The target, a DUF469 domain-containing protein from Gammaproteobacteria: MSKPKSRRLQKKLYLGEFTEYGFMLSCSLGLESDQDFSKLLDQFISLIESRDLVMAGGGDKTQFEAFIWSAHRYGSATQEDIAVITAWFKALPSVDQLKVSELVDANYGVSF

The starting binder, an antibody Fv: VH: EVQLVQSGAEVKKPGSSVKVSCKASGGIFRNLDISWVRQAPGQGLEWMGGISIIYGTTNYAQKFQGRVTITADESTSTAYMELSSLRSEDTAVYYCARVNPIIFLVFSWGQGTLVTVSS VL: NFMLTQPHSVSESPGKTVTISCTRSSGDIRMYPVYWYQQRPGSAPTTVIYRGGLRASGVPDRFSGSIDSSSNSASLTISGLKTEDEADYYCQSADFMKKHAVFGGGTKLTVL

Backbone model:
Amino acid sequence: MSKPKSRRLQKKLYLGEFTEYGFMLSCSLGLESDQDFSKLLDQFISLIESRDLVMAGGGDKTQFEAFIWSAHRYGSATQEDIAVITAWFKALPSVDQLKVSELVDANYGVSF
Amino acid sequence: EVQLVQSGAEVKKPGSSVKVSCKASGGIFRNLDISWVRQAPGQGLEWMGGISIIYGTTNYAQKFQGRVTITADESTSTAYMELSSLRSEDTAVYYCARVNPIIFLVFSWGQGTLVTVSS
Amino acid sequence: NFMLTQPHSVSESPGKTVTISCTRSSGDIRMYPVYWYQQRPGSAPTTVIYRGGLRASGVPDRFSGSIDSSSNSASLTISGLKTEDEADYYCQSADFMKKHAVFGGGTKLTVL
Repeated sequence: MSKPKSRRLQKKLYLGEFTEYGFMLSCSLGLESDQDFSKLLDQFISLIESRDLVMAGGGDKTQFEAFIWSAHRYGSATQEDIAVITAWFKALPSVDQLKVSELVDANYGVSF
Repeated sequence: EVQLVQSGAEVKKPGSSVKVSCKASGGIFRNLDISWVRQAPGQGLEWMGGISIIYGTTNYAQKFQGRVTITADESTSTAYMELSSLRSEDTAVYYCARVNPIIFLVFSWGQGTLVTVSS
Repeated sequence: NFMLTQPHSVSESPGKTVTISCTRSSGDIRMYPVYWYQQRPGSAPTTVIYRGGLRASGVPDRFSGSIDSSSNSASLTISGLKTEDEADYYCQSADFMKKHAVFGGGTKLTVL
């Protein structure tokens, strides 16, 4: 009788129930200075750290784009994380054209 | 588990071109993002460029722009890197690597292909 | 454009701890996660640290990654050194907006 090893292998490869999800965020910014962008970035980093999230991204006073994912092994960003972060950006008067993706695989990604 | 198997070592003359292949198995080929990384003898790793296979879009490091062409053939599940106008400093081991398309984390590496450029 | 700077070599005795630094020349390291790879002689690299300091599957817990925003650097720390840890270590980061990957120069670890 062959042993099902797929769960142990799935865990090692971050597949199946061990899939780690994140999401993309992008927007235009109407900030006047690089200092204003640095303040926004500091505030945003504090927000995602409080939710045990990390990001990979880039931006300046005119634009911002990031991929946001869990700081924990086998952890995922959640719909609540999307909602909180979306609301945070929507409350900023300098933000326009905000786009927030659905959850996607943080390790393997889906190309578009 | 995606496995990447590269073509064998090559010896080339200066001014010629080399085309290295990278055959993928164990995944859905069109969903892969493949980068090429080289390593000269005794030197570090150097990213050359990559391809998002599903879209056929490429991105090349500025150093190699105009000399490198990265392609993929879905029918054979094989990616290719062609480097033209070879010089002796292009002697290196060339790796293909499967990467995360968003953050460029490498999930798996090919075994490497030694390309020696000598007269 | 940015560079990642690593020490050329480090050495230490078995059982001890080493730290390998990786300093990013520009751009806030909190936005640009750093990955670590191990390469033994004659072999392709393998992933050691992949996300927020998390170890890749199968990597011993004596390997850890961290960042220091004040010096804009990442570190790979290896405690309880073993002779099998003797290898080259590379940090890597990406410019998310430009879709470029950048490797550090590499650090040769010698275990004496």

Binder residues are marked HC (heavy chain) or LC (light chain), and unmarked ones belong to the target. Numbering runs sequentially along each chain. Nothing here is measured: every structure and outcome is a computed prediction.

The site centres on the strands bearing M55 to G58 and F64 to S70. Around them lie a helix carrying L41 and D42, loops carrying E20 and R73, and the C-terminal tail, A106 to F112. Each trial makes one mutation in the baseline, the best design so far.

Would LC R51W, in CDR-L2, outcompete the starting design for the target?

Result: No, it is predicted to lose by a wide margin. The arginine forms a salt bridge with E20, lies against W69 and hydrogen-bonds to the backbone of S70 and H72. Tryptophan has no charge to offer E20, a plausible cause, though the variant's pose is too uncertain to read.

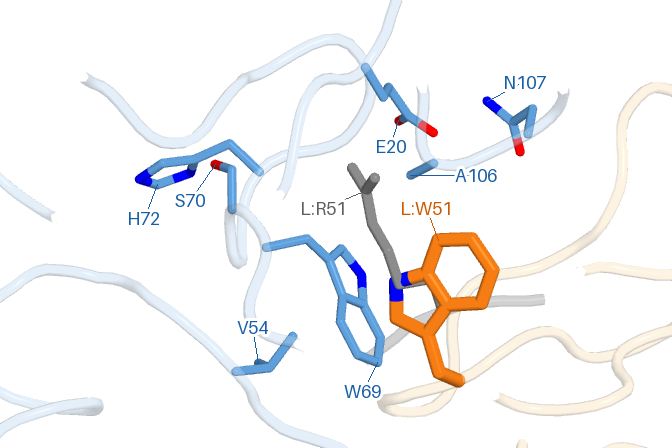
LC R51W, with the old side chain gray, the new one orange, and target residues including E20, W69, S70 and H72 blue. Throughout, dashed lines are the polar contacts of just the one model drawn; only those that persist from model to model count as bonds in the text.

How does LC R51F rate as a change to binding?

Result: Very harmful, by the prediction. Phenylalanine could in principle stack on W69, but it cannot replace the salt bridge or hydrogen bonds. The variant cannot be placed reliably.

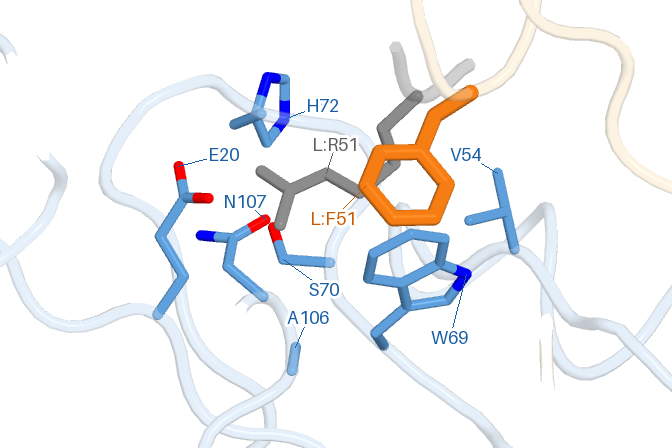
LC R51F laid onto the earlier design's pose, near E20, W69, S70 and H72.

Is LC R51T expected to hold the target more tightly?

Result: Seemingly not; its modelled grip loosens, though less than with the aromatics, and the pose is again uncertain. Threonine is polar but short and uncharged. All three replacements probably suffer from losing arginine's polar contacts, and bulky rings may add crowding.

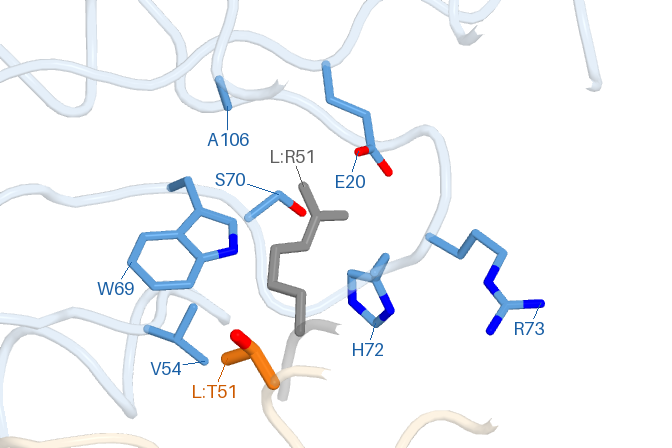
LC R51T near E20, W69, S70 and H72.

Would LC L54E, also in CDR-L2, outcompete the baseline?

Result: Plausibly not; they look evenly matched in the prediction. Leucine rests against H72 and R73, whereas glutamate forms a salt bridge with R73. The charge pair may only repay the lost packing, and leucine stays.

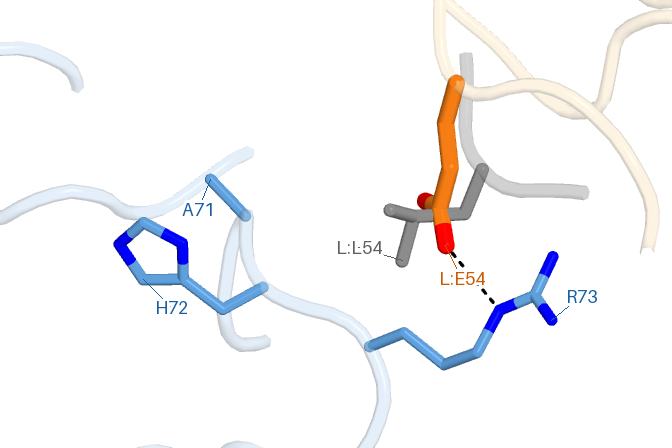
LC L54E beside A71, H72 and R73.

How does LC F96D, in CDR-L3, rate for binding?

Result: Most likely harmful, as computed. The ring covers M24, A56, G57, E65 and A66 on the strands. Aspartate yields no dependable pose, but it would presumably leave this largely nonpolar patch uncovered and bring a like charge near E65.

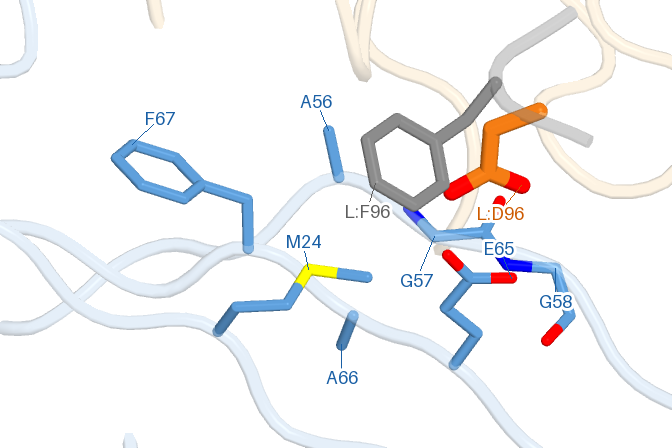
LC F96D with M24, A56, G57, E65 and A66.

Is HC F107Q, in CDR-H3, expected to hold on more tightly?

Result: Seemingly yes, with a large predicted gain, and it becomes the baseline. Phenylalanine leans on N107, while glutamine hydrogen-bonds to that residue's backbone. HC I102 also gains contact with G109, and HC I103 with F67. A polar side chain may suit this stretch of the tail better than a large hydrophobic ring.

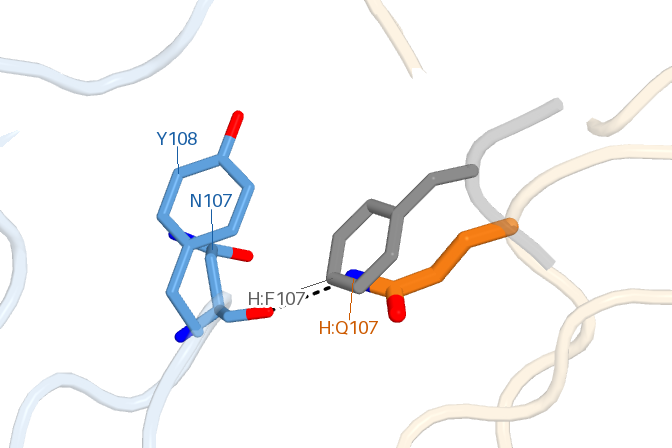
HC F107Q beside N107 and Y108.

Would HC R98I, at the base of CDR-H3, outcompete the baseline?

Result: No, it is predicted to lose. Arginine only grazes N107 and Y108, and isoleucine makes no lasting contact, so the direct change explains little. The cost may be indirect, since HC Y55 loses a hydrogen bond to the S111 backbone and HC I103 leaves F67.

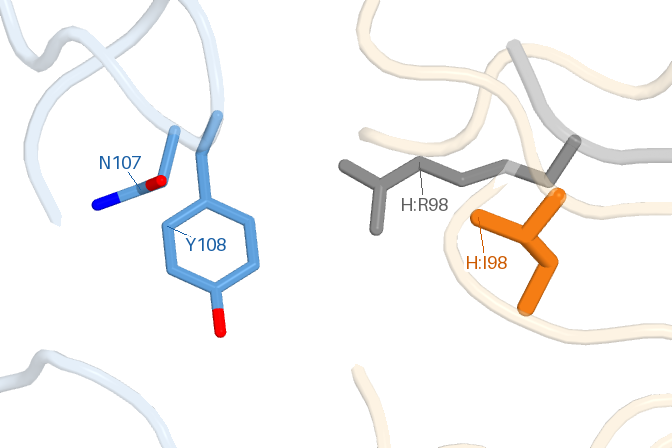
HC R98I near N107 and Y108.

How does LC M31T, in CDR-L1, rate for binding?

Result: Neutral, by the prediction, so methionine stays. It reaches among F37, L41, M55, G57, G58 and F64, while threonine packs only against L41 and M55. Both keep a backbone-to-backbone hydrogen bond with G57, which may matter more than the side chain's reach.

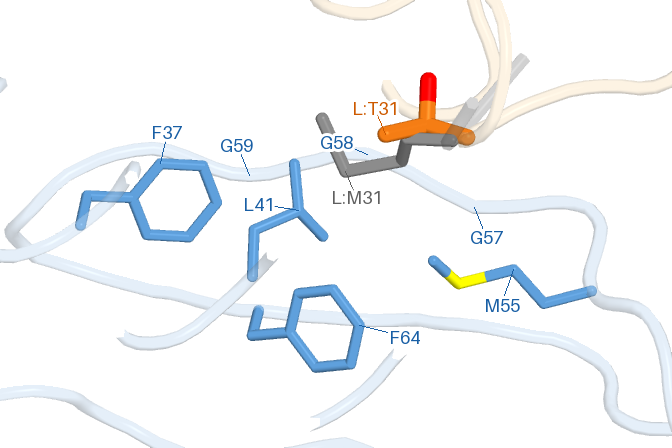
LC M31T among F37, L41, M55, G57 and F64.

Is its neighbour LC Y32Q expected to tighten the hold?

Result: Seemingly yes; predicted binding improves, and the mutation is carried forward. Tyrosine lies over G57 and G58, whereas glutamine sits against A56. LC F96 picks up M24 and A66, and HC P101 picks up V110, although LC M31 loses F37. The slimmer side chain may let nearby loops settle onto the target.

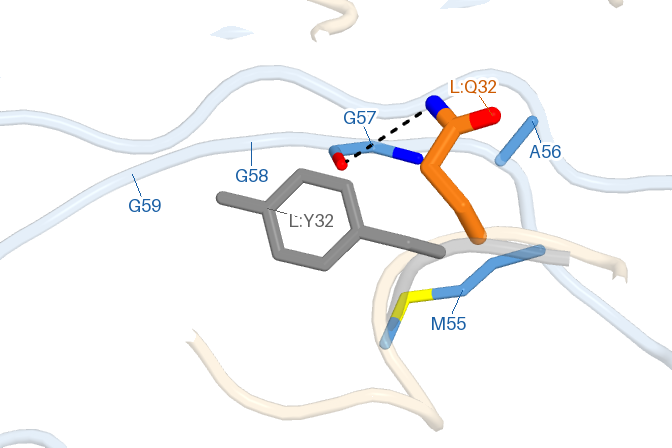
LC Y32Q beside A56, G57 and G58.

Would HC I102Y, in CDR-H3, outcompete the baseline?

Result: Plausibly not; the two are modelled as about even, and isoleucine stays. It touches F67, G109 and V110. Tyrosine keeps F67 and G109, adds M24, V104, A106 and F112, and hydrogen-bonds to the V110 backbone. HC N100 loses a hydrogen bond to the N107 backbone, which might offset the wider footprint.

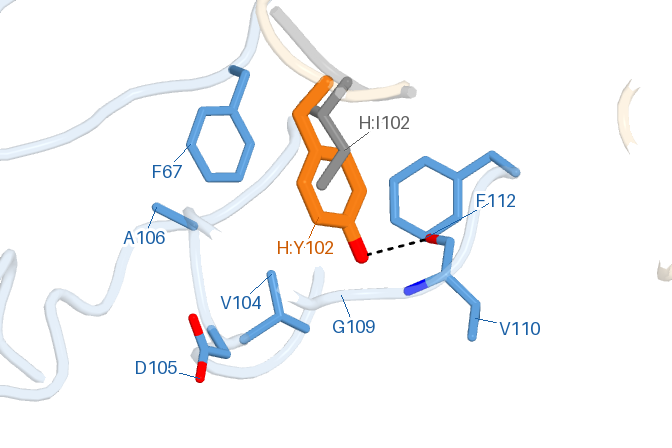
HC I102Y among F67, V104, A106, G109, V110 and F112.

How does HC Q107E rate for binding?

Result: Most likely neutral, as computed, and it is not kept. Glutamate gives up glutamine's hydrogen bond to the N107 backbone and merely brushes that residue. This suggests that the bond is not the main reason glutamine outranks phenylalanine.

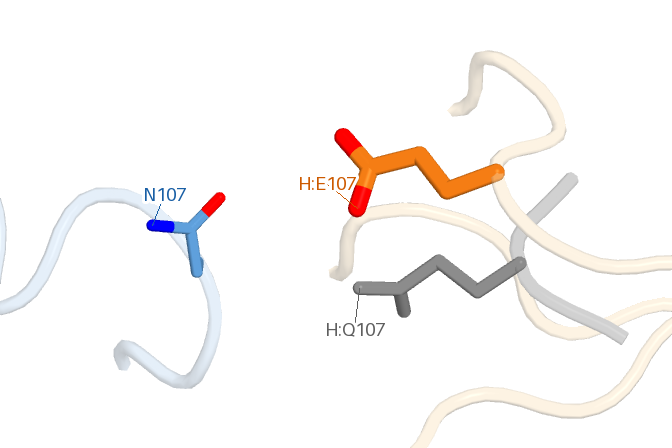
HC Q107E beside N107.

Is HC P101H, in CDR-H3, expected to hold on more tightly?

Result: Seemingly not; its modelled grip stays similar, and proline remains. Proline sits against V110 and S111, and its backbone hydrogen-bonds to S111. Histidine meets F112 instead, as does LC K99, while HC N100 and HC Q107 lose their bonds to N107. The tail appears to accept more than one arrangement.

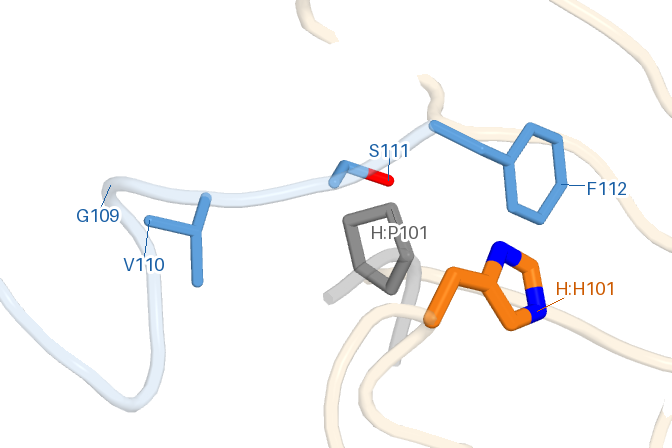
HC P101H with G109, V110, S111 and F112.

Would LC A101L, in CDR-L3, outcompete the baseline?

Result: Yes, it is predicted to, and it joins the baseline. Neither alanine nor leucine keeps contact with the target. Elsewhere HC I54 gains packing with V110, HC Y55 with S111 and HC I103 with A56, while HC I102 leaves V110 and LC F96 leaves A66. Leucine may fill space within the antibody and shift its loops, but the contacts do not establish a cause.

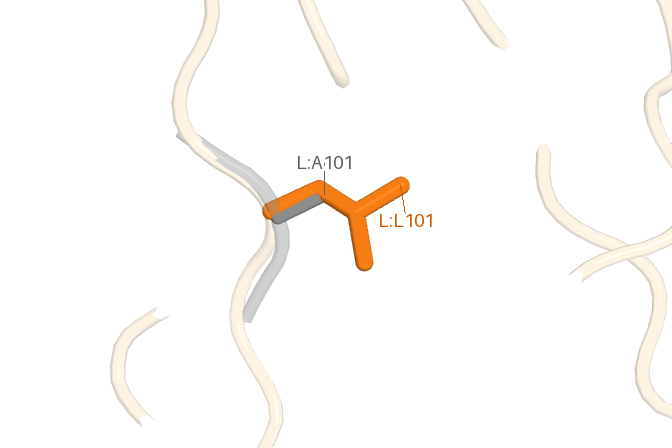
LC A101L, with no target residue close enough to be drawn.

How does HC N100H, in CDR-H3, rate for binding?

Result: Strongly harmful, by the prediction. Histidine retains asparagine's hydrogen bond to the A106 backbone and adds contact with N107. However, packing is lost between HC I54 and V110, HC Y55 and S111, and HC R98 and Y108. The larger ring may push the tail away from the rest of the heavy chain.

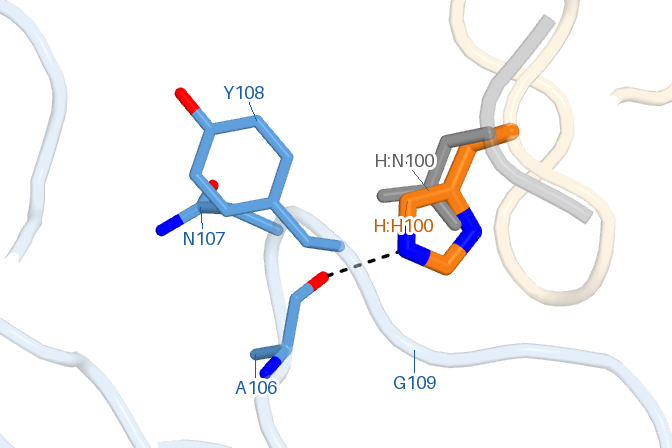
HC N100H beside A106, N107, Y108 and G109.

Is LC M97L, in CDR-L3, expected to tighten the hold?

Result: Seemingly not; the computed grip is much the same, so methionine stays. It touches G58, Q63 and E65, and leucine retains G58 and Q63. Either hydrophobic side chain appears adequate at this edge of the strands.

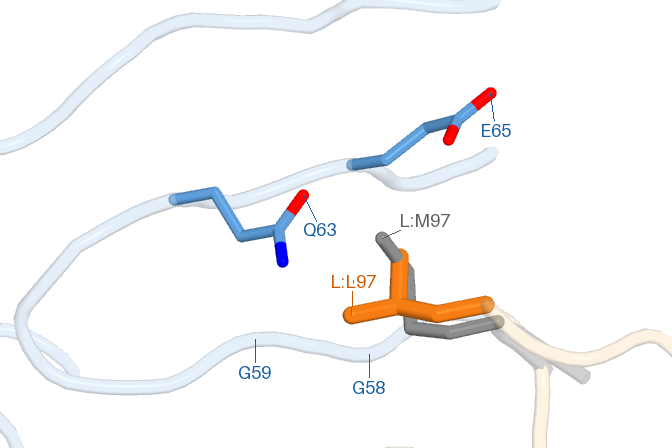
LC M97L near G58, G59, Q63 and E65.

Would HC Q107T outcompete the baseline?

Result: Plausibly not; they are predicted to be evenly matched, and glutamine stays. Threonine loses the hydrogen bond to N107 and has no persistent target contact. Since glutamate and threonine each match glutamine, the earlier gain probably comes mainly from removing phenylalanine.

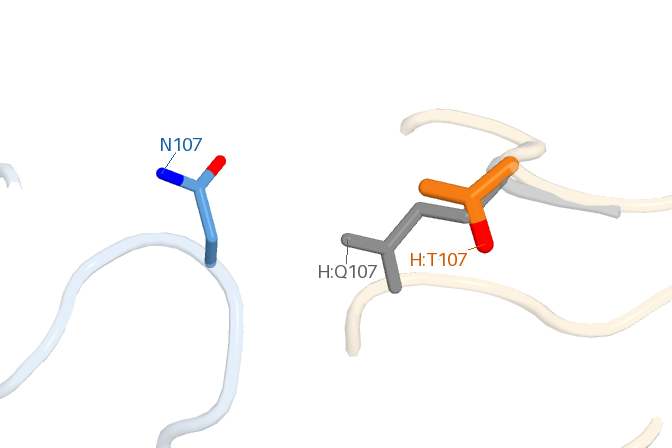
HC Q107T near N107.

The best design overall carries HC F107Q, LC Y32Q and LC A101L. It is predicted to bind far better than the start, and its interface is modelled with confidence.

Its sequence: VH: EVQLVQSGAEVKKPGSSVKVSCKASGGIFRNLDISWVRQAPGQGLEWMGGISIIYGTTNYAQKFQGRVTITADESTSTAYMELSSLRSEDTAVYYCARVNPIIFLVQSWGQGTLVTVSS VL: NFMLTQPHSVSESPGKTVTISCTRSSGDIRMQPVYWYQQRPGSAPTTVIYRGGLRASGVPDRFSGSIDSSSNSASLTISGLKTEDEADYYCQSADFMKKHLVFGGGTKLTVL

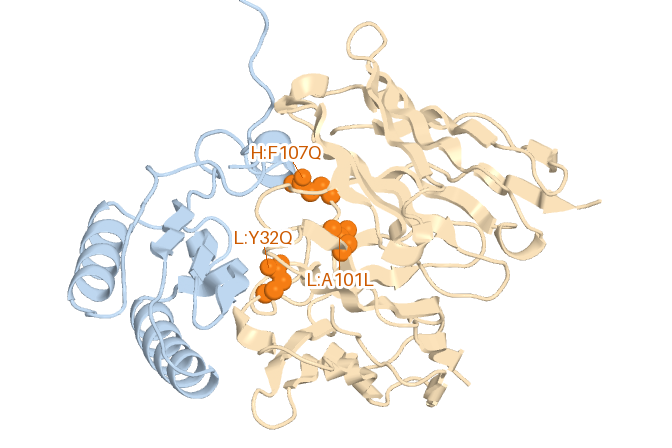
The whole final complex, with the target pale blue, the binder pale orange, and the side chains of HC F107Q, LC Y32Q and LC A101L as orange spheres.

What does this target want from a binder?

On the light chain, the predictions favor arginine at LC 51, pairing with E20 and bonding to the backbone of S70 and H72, and phenylalanine at LC 96 to cover the strands. They prefer glutamine to tyrosine at LC 32, and leucine to alanine at LC 101, away from direct contact. Along the target's tail, they favor a compact asparagine at HC 100, arginine at HC 98, and a polar, nonaromatic residue at HC 107.

LC 31, LC 54, LC 97, HC 101 and HC 102 each tolerate the one alternative tried, and more contact does not by itself bring better predicted binding. The predictions argue against aromatics or threonine at LC 51, aspartate at LC 96, isoleucine at HC 98, histidine at HC 100 and phenylalanine at HC 107.